Stepwise changes to a nanobody against a Paramecium cystatin domain protein

An isoleucine at the end of a strand, leading into a small hydrophobic loop, marked the centre of this site on a cystatin domain-containing protein from Paramecium. Every structure and outcome described here came from computation, and none was measured in an assay.

Target sequence: MNITIIVLITILLIAQGKRHIIENKMHKKQQLEGGISWESPESFHNDEDYQKAIEKARHEFHQVCHLSVDITWVRVDKVGFQIVAGVMWWLEVELSDDKVYEMKVYQELEGTFKLVECSK

Starting nanobody: QVQLVESGGGVVQPGRSLRLSCAASGFTISKRAMGWYRQAPGKQRELVARILGSRGYTQYADSVKGRFTISRDNSKNTMYLQMNSLKPEDTAVYYCATVDPSGGSYSDFDHWGQGTQVTVSS

Predicted starting complex, target first:
């Protein structure tokens, strides 16, 4: 049944998120206590706010990451979100230079999005 | 002025339930991130659960997933924490919290209630 398959995939993604949560506990106590919900991009495919976050990052990453316009967007490998004053979207993004970048897009409660951090 | 008042704490046996309330004034809870934190004696305050305004996003600490449920009643401007299957390690002072969105784009929670004691003992 399609709903059962979606639920099972979500449970499997949550189980994969448990492995990542264990790694986060080993990395930083504050991050683990602050809670980043890491999931695959497929989990957010129909989430309008995620799509707006991605669009903002695609629009601004050259400027924020200090990259040449020749470097292009390839794919999002991992997505996390964290509830702060709004939503902080944590993106692991592969670019055409074969590097993975961590990008943070901040979503204000009133719907404004901004790429606020880029690091490799 | 932002005020948060927790209630519903008490002494309960392991396996029982409690429901905490956080009455908010000075802002509309549907327009801010809200959360529950807890602090056991001698430990740092830790996240229990967060809920985001109109979108209904929630986050839980791993130690409470499946047992605790954060919710809100916008008509009463009140947030709740339903705590089921309580364990001795859940003993702590529980705080509700919010963050003023005007204080910065990435601000963590900066407004806190006075706390309510939850004690789970056999």
């Amino acid at each position: 049944m399609n709903i059962t398959i979606i639920v099972l995939i979500t449970i499997l993604l949550i189980a994969q998120g448990k492995r990542h949560i264990i790694e986060n506990k080993m990395h930083k106590k504050q991050q683990l206590e602050g809670g980043i919900s890491w999931e695959s991009p497929e989990s957010f495919h129909n989430d309008e706010d995620y799509q707006k976050a991605i669009e903002k990052a695609r629009h601004e990453f050259h400027q924020v990451c200090h990259l040449s316009v020749d470097i292009t967007w390839v794919r999002v490998d991992k997505v996390g979100f964290q509830i702060v004053a709004g939503v902080m979207w944590w993106l692991e993004v592969e670019l055409s230079d074969d590097k993975v970048y961590e990008m943070k897009v901040y979503q204000e409660l009133e719907g404004t999005f901004k790429l606020v951090e880029c690091s490799k | 002025q932002v005020q948060l008042v927790e209630s519903g704490g008490g002494v309960v046996q392991p396996g029982r339930s409690l429901r905490l309330s956080c009455a908010a004034s000075g802002f509309t809870i549907s327009k801010r991130a809200m959360g529950w934190y807890r602090q056991a004696p001698g430990k740092q305050r830790e996240l229990v659960a967060r809920i985001l305004g109109s979108r209904g996003y929630t986050q839980y600490a791993d130690s409470v997933k499946g047992r605790f449920t954060i919710s809100r009643d916008n008509s009463k401007n009140t947030m709740y924490l339903q705590m089921n299957s309580l364990k001795p390690e859940d003993t702590a002072v529980y705080y509700c919290a919010t963050v003023d969105p005007s204080g910065g784009s990435y601000s963590d929670f900066d407004h806190w209630g006075q706390g309510t004691q939850v004690t789970v003992s056999s």

Residues are numbered sequentially along each chain, not by an antibody scheme. The nanobody's CDR2 faced that isoleucine, Ile83, while CDR3 lay against target Val84, Ala85 and Met88. Each step made one change to the nanobody and was compared with the reference, the best design up to that point.

The first step was Leu52→Phe in CDR2, where the leucine rested against target Ile83 and Leu109. The change appeared detrimental to predicted binding. The variant could not be placed reliably on the target, so no contacts explained the loss, although a rigid ring may have been too large for the space.

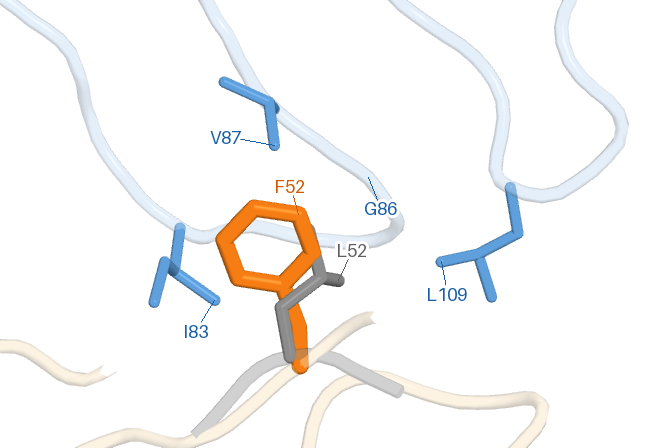
Leu52→Phe is laid onto the earlier pose, with the old side chain gray, the new one orange, and target Ile83, Gly86, Val87 and Leu109 blue. These views use one predicted model apiece and draw its polar contacts as dashes; the text follows the consensus of the predictions, so the two can differ.

Arg50→Trp replaced a CDR2 arginine that lay against target Ile83 and hydrogen-bonded to its backbone. The resulting nanobody was predicted to bind more loosely than the reference. Its position on the target was uncertain, leaving only the suspicion that a broad indole fitted poorly where a flexible, polar side chain had been.

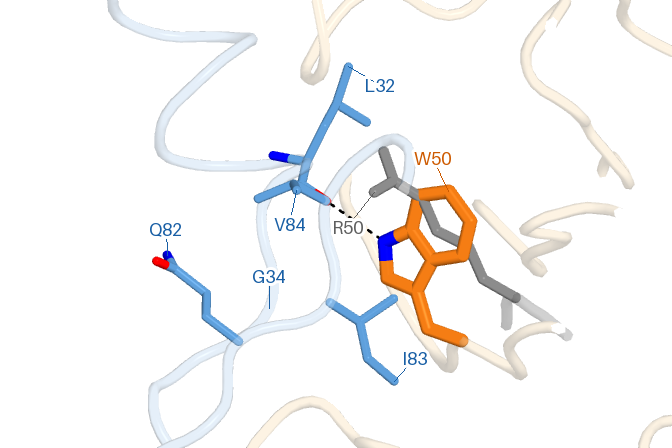
Arg50→Trp is shown with target Leu32, Gly34, Gln82, Ile83 and Val84.

In CDR3, Pro101→Ile altered a residue that only grazed target Ala85. With this change made, the reference was expected to remain the better binder. No dependable arrangement of the complex emerged. Since proline restricts the backbone, its value may have lain in shaping the loop.

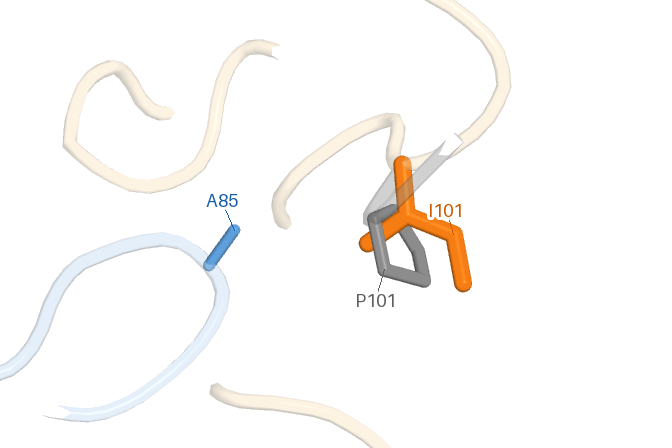
Pro101→Ile is laid onto the earlier pose beside target Ala85.

Arg50→Met returned to the arginine that held the backbone of target Ile83. The change appeared to weaken predicted binding, and the variant had no well-defined placement. Methionine is long and flexible but cannot donate a side-chain hydrogen bond, so the loss of polarity was a possible cause.

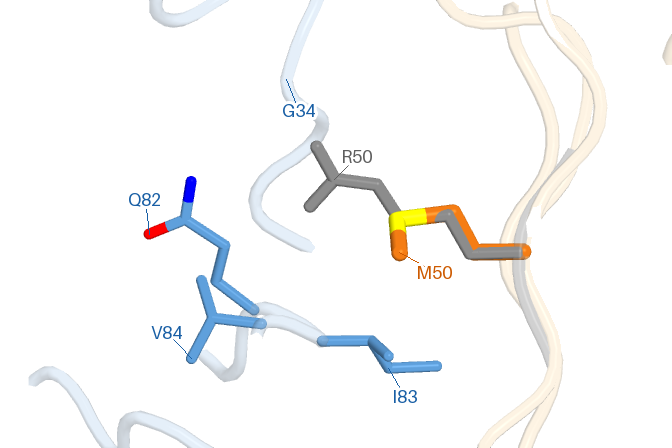
Arg50→Met is laid onto the earlier pose near target Gly34, Gln82, Ile83 and Val84.

Next came Tyr57→Arg in CDR2. The tyrosine hydrogen-bonded to target Asp47 and leaned on Phe81 and Val87. The result was modelled as a tighter binder than the reference, and the change was carried forward. The arginine formed salt bridges with target Asp47 and Asp49 while lying against Phe81 and Trp89. It probably suited this patch because its charged tip could pair with the acids while its long stem covered the aromatic surface.

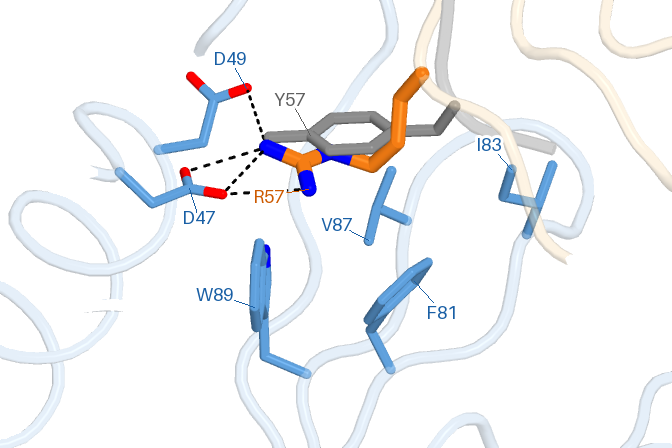
Tyr57→Arg is shown among target Asp47, Asp49, Phe81, Val87 and Trp89.

Ser105→Pro changed a CDR3 serine that touched target Tyr106 and hydrogen-bonded to it through the main chain. With proline in place, the reference was predicted to be outperformed by a wide margin, and this variant took over. The hydrogen bond was gone, but the ring sat against both Met88 and Tyr106 of the target. Next door, the nanobody's own Tyr106 gained packing and a hydrogen bond with target Glu117. Proline likely supplied nonpolar surface while steadying the loop in a useful shape.

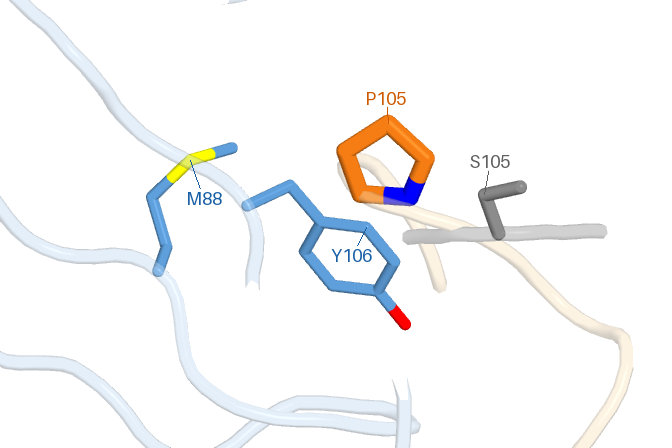
Ser105→Pro is shown with target Met88 and Tyr106, the old binder laid onto the new pose.

With Arg57 and Pro105 now present, Arg50→Asn shortened the side chain that reached the backbone of target Ile83. The change appeared inconsequential for predicted binding, and arginine was retained. Asparagine still touched Ile83 but lacked the hydrogen bond. That bond therefore seemed dispensable in this background, at least when the replacement was small and polar.

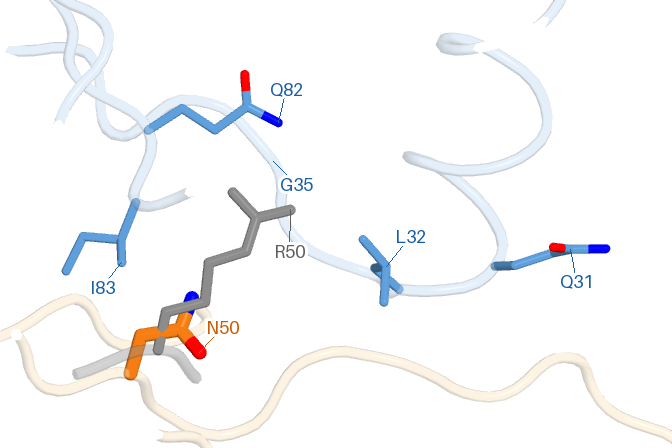
Arg50→Asn is shown with target Gln31, Leu32, Gly35, Gln82 and Ile83.

Ser107→Arg replaced a CDR3 serine that hydrogen-bonded to the backbone of target Ala85. The variant was computed to bind about as tightly as the reference and was not adopted. The arginine found no lasting partner. Elsewhere, nanobody Pro101 met target Leu109, while nanobody Arg55 came near the similarly charged target Lys52, so small gains and losses may have cancelled.

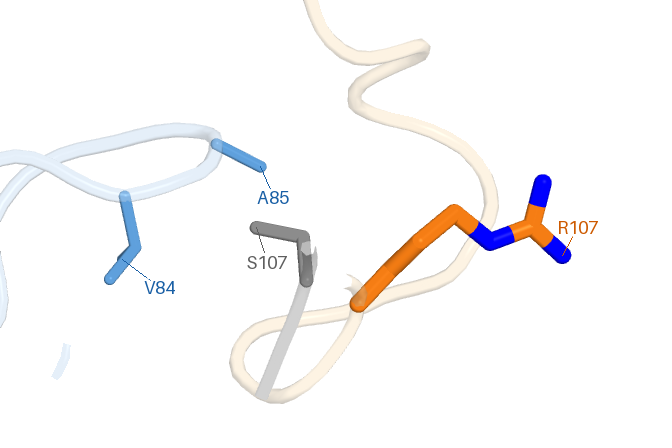
Ser107→Arg is shown beside target Val84 and Ala85.

Gly104→Asn added a side chain where CDR3 brushed past target Val84, Ala85 and Tyr106. After this change, the reference remained the better predicted binder. The asparagine made no consistent contact, and nanobody Tyr106 lost its packing against target Glu117. The loop may have depended on glycine's small size or backbone freedom to position its neighbours.

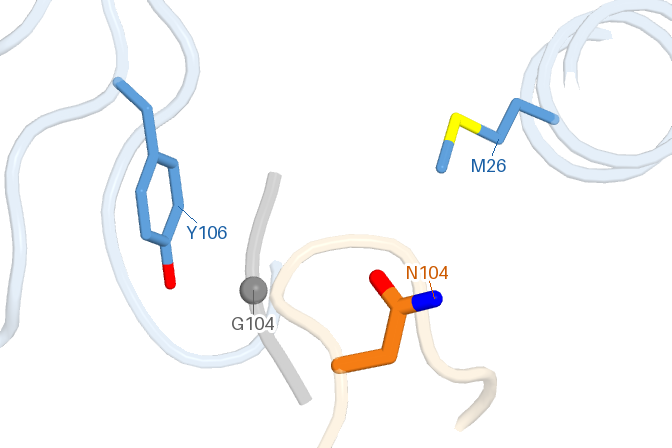
Gly104→Asn is shown with target Met26 and Tyr106.

Arg55→Tyr exchanged a CDR2 arginine that formed a salt bridge with target Asp49. The change appeared to make little difference to modelled binding, so the reference stood. Tyrosine only skimmed Asp49. The salt bridge was perhaps expendable because nanobody Arg57 already paired with the same acid.

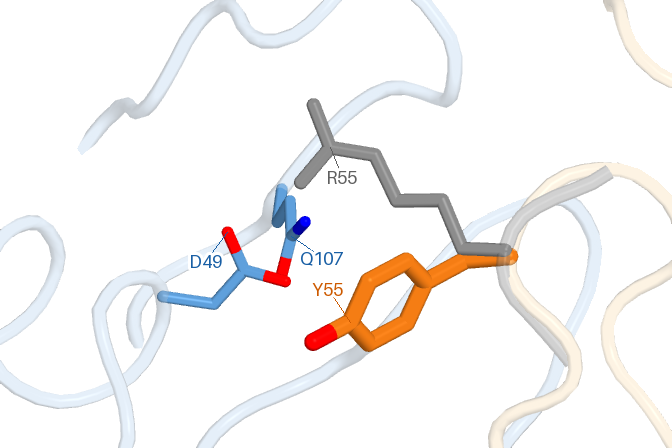
Arg55→Tyr is shown near target Asp49 and Gln107.

Leu52→Val trimmed the CDR2 leucine, which by then contacted target Ile83, Gly86 and Leu109. The resulting nanobody was predicted to bind more tightly and became the reference. Valine kept the contacts with Ile83 and Leu109 but not Gly86, and Leu47 in the nanobody framework came against target Glu33. Taken with the phenylalanine result, this suggested that a compact hydrophobic residue let the target loop settle more comfortably.

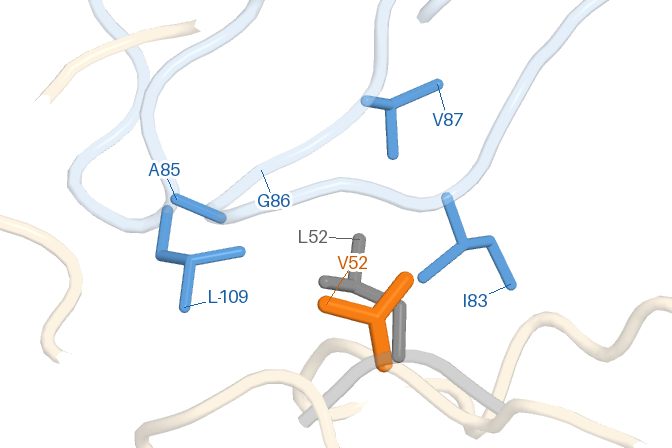
Leu52→Val is shown with target Ile83, Gly86, Val87 and Leu109.

Gly104→Val revisited the glycine, now in glancing contact with target Ala85 and Tyr106. With valine there, the reference was expected to keep the advantage. The new side chain found no stable contact. Nanobody Gln59 gained a hydrogen bond to target Ser37, and the Tyr106 residues of the two chains met, but nanobody Leu47 and Arg50 left target Glu33, and Val52 left target Leu109. A polar and a nonpolar replacement had both fared worse, which pointed to a need for glycine itself.

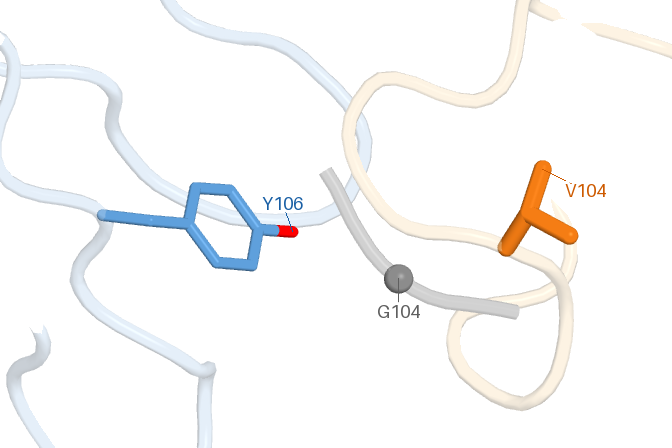
Gly104→Val is shown beside target Tyr106.

Pro105→Ser restored the original residue where proline lay against target Met88 and Tyr106. The reversal appeared detrimental to computed binding. Serine touched target Tyr106 but not Met88, and the contacts of nanobody Leu47 and Arg50 with target Glu33, and of Val52 with target Leu109, disappeared. Proline thus seemed to influence how the whole nanobody sat.

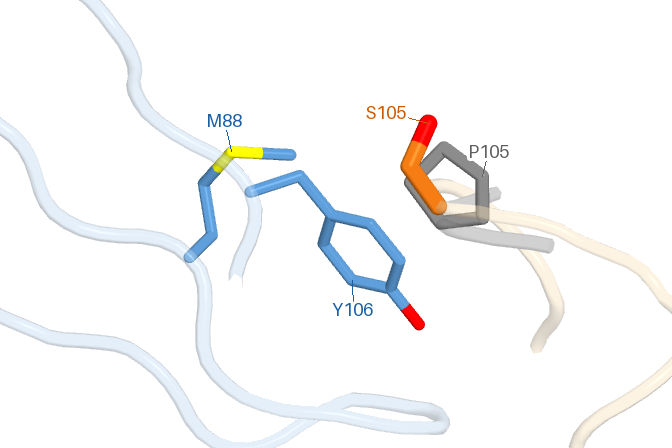
Pro105→Ser is shown with target Met88 and Tyr106, the old binder laid onto the new pose.

Pro105→Gly removed the same ring from target Met88 and Tyr106, leaving no side chain. This variant was predicted to be a looser binder than the reference. Glycine made only faint contact with target Val84, Ala85 and Tyr106. The same contacts with target Glu33 and Leu109 were lost, although nanobody Gln59 gained a hydrogen bond to target Ser37. Like serine, glycine probably offered too little nonpolar surface and too much flexibility.

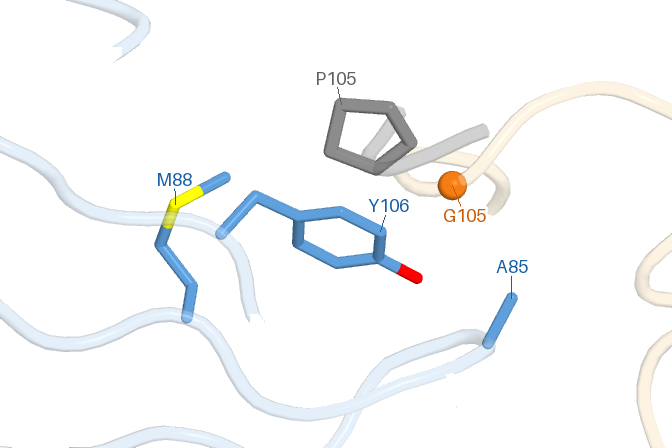
Pro105→Gly is shown with target Ala85, Met88 and Tyr106.

Gln59→Asn shortened a CDR2 glutamine that touched target Ile83 and hydrogen-bonded to the backbone at Phe81 and Ile83. With this change, the reference was roughly matched in predicted binding and stayed in place. Asparagine still touched Ile83 but bonded to the backbone of target Gly35, apparently trading one main-chain partner for another within reach.

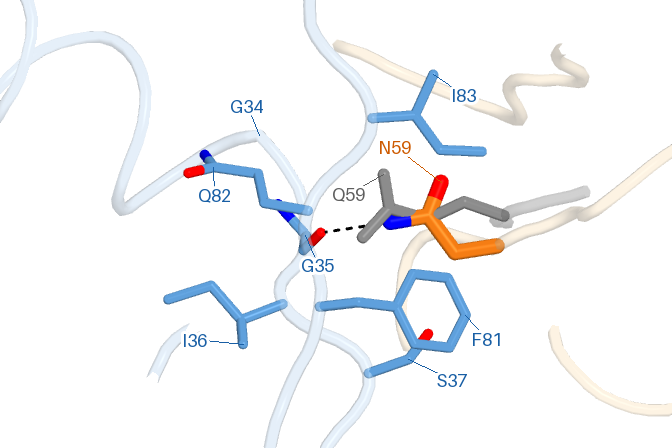
Gln59→Asn is shown among target Gly35, Ser37, Phe81, Gln82 and Ile83.

Arg50→Trp was then tried in the current reference, where the arginine lay against target Glu33 and Ile83 and bonded to the latter's backbone. The change appeared severely detrimental to predicted binding. Tryptophan touched target Gly35 and Ile83 without that bond. Nanobody Val52 and Gln59 gained contact with target Gly86 and Phe81, respectively, but Leu47 parted from target Glu33 and Phe109 from target Val84. The large ring likely disturbed the surrounding fit.

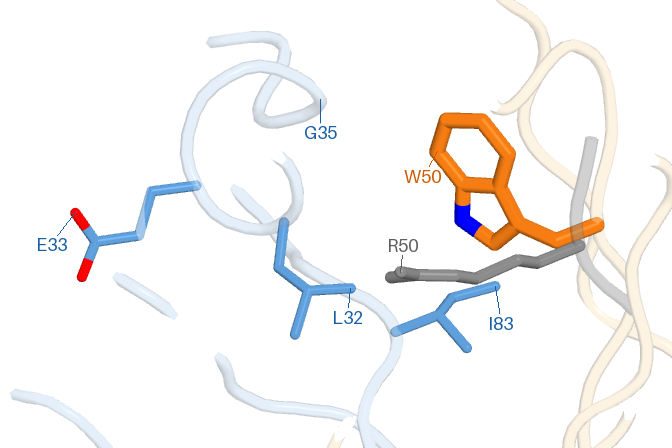
Arg50→Trp is shown with target Leu32, Glu33, Gly35 and Ile83.

Ala33→Trp enlarged a CDR1 alanine that sat just within reach of target Ile83, Val84, Ala85 and Leu109. The resulting nanobody was modelled as a far looser binder than the reference. Tryptophan met target Leu32 and hydrogen-bonded to the backbone of Val84, and the nanobody shifted. Its Tyr37 and Arg50 found the backbone of target Gln31 and Leu32, but its Leu47, Val99 and Tyr106 lost their packing against target Glu33, Ala85 and Met88, respectively. There was probably no room for the ring in the original arrangement.

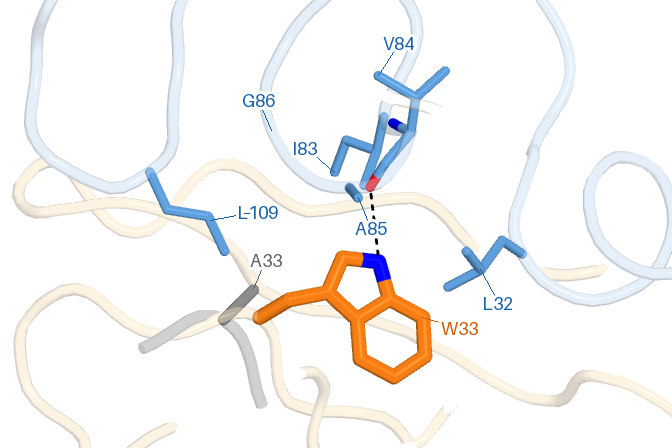
Ala33→Trp is shown among target Leu32, Ile83, Val84, Ala85 and Leu109.

Arg50→Tyr put a ring with a hydroxyl in place of the arginine spanning target Glu33 and Ile83. After this change, the reference was predicted to be much the better binder. Tyrosine hydrogen-bonded to the backbone of target Leu32 and Glu33 and lay against those residues, Gly34 and Ile83. However, nanobody Leu47 lost target Glu33, and nanobody Tyr106 lost both its contact with target Met88 and its bond to Glu117. As with tryptophan, local contacts seemed to come at the expense of the wider interface.

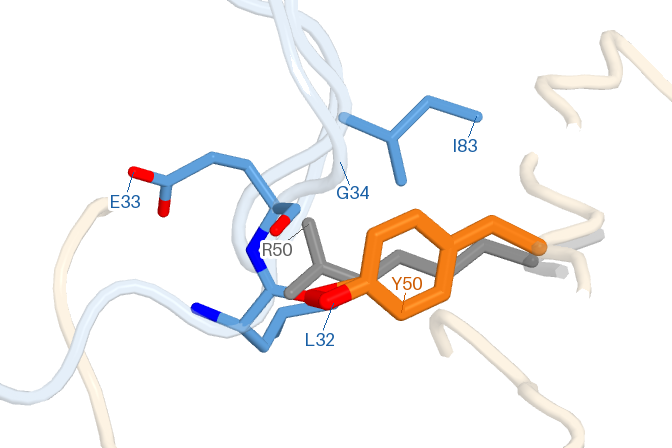
Arg50→Tyr is shown with target Leu32, Glu33, Gly34 and Ile83.

The best design overall combined Tyr57→Arg, Ser105→Pro and Leu52→Val. It was predicted to bind far better than the starting nanobody, with moderate confidence in the modelled interface.

Final nanobody: QVQLVESGGGVVQPGRSLRLSCAASGFTISKRAMGWYRQAPGKQRELVARIVGSRGRTQYADSVKGRFTISRDNSKNTMYLQMNSLKPEDTAVYYCATVDPSGGPYSDFDHWGQGTQVTVSS

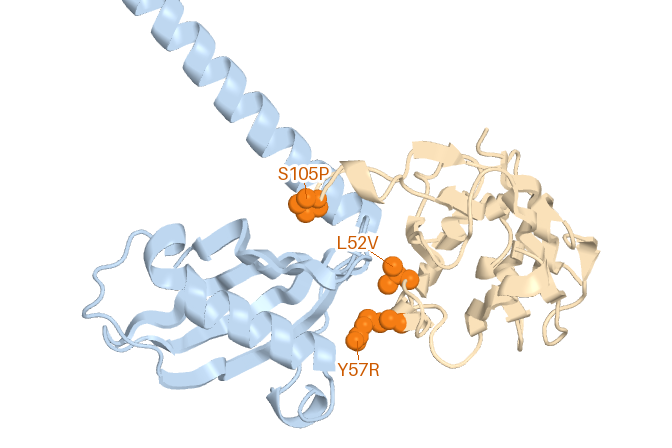
The whole final complex is shown with the target pale blue, the nanobody pale orange, and its changed side chains, Val52, Arg57 and Pro105, as orange spheres.

The predictions favored a binder that surrounded target Ile83 with CDR2 side chains: a compact hydrophobic one at position 52, an amide that could reach the target backbone at 59, and arginine or asparagine at 50. Arginine at 57 suited the acidic and aromatic patch of target Asp47, Asp49, Phe81 and Trp89, and with it present the charge at binder position 55 mattered little. In CDR3, they favored glycine at 104 and proline at 105, the latter against target Met88 and Tyr106. Binder Val99, Tyr106 and Phe109 also lined the interface, though they were never varied.

The changes to avoid, by these predictions, were aromatic rings at binder positions 33, 50 and 52, methionine at 50, and replacement of Pro101, Gly104 or Pro105. The target seemed to prefer modest bulk around its hydrophobic loop and a CDR3 that held its shape.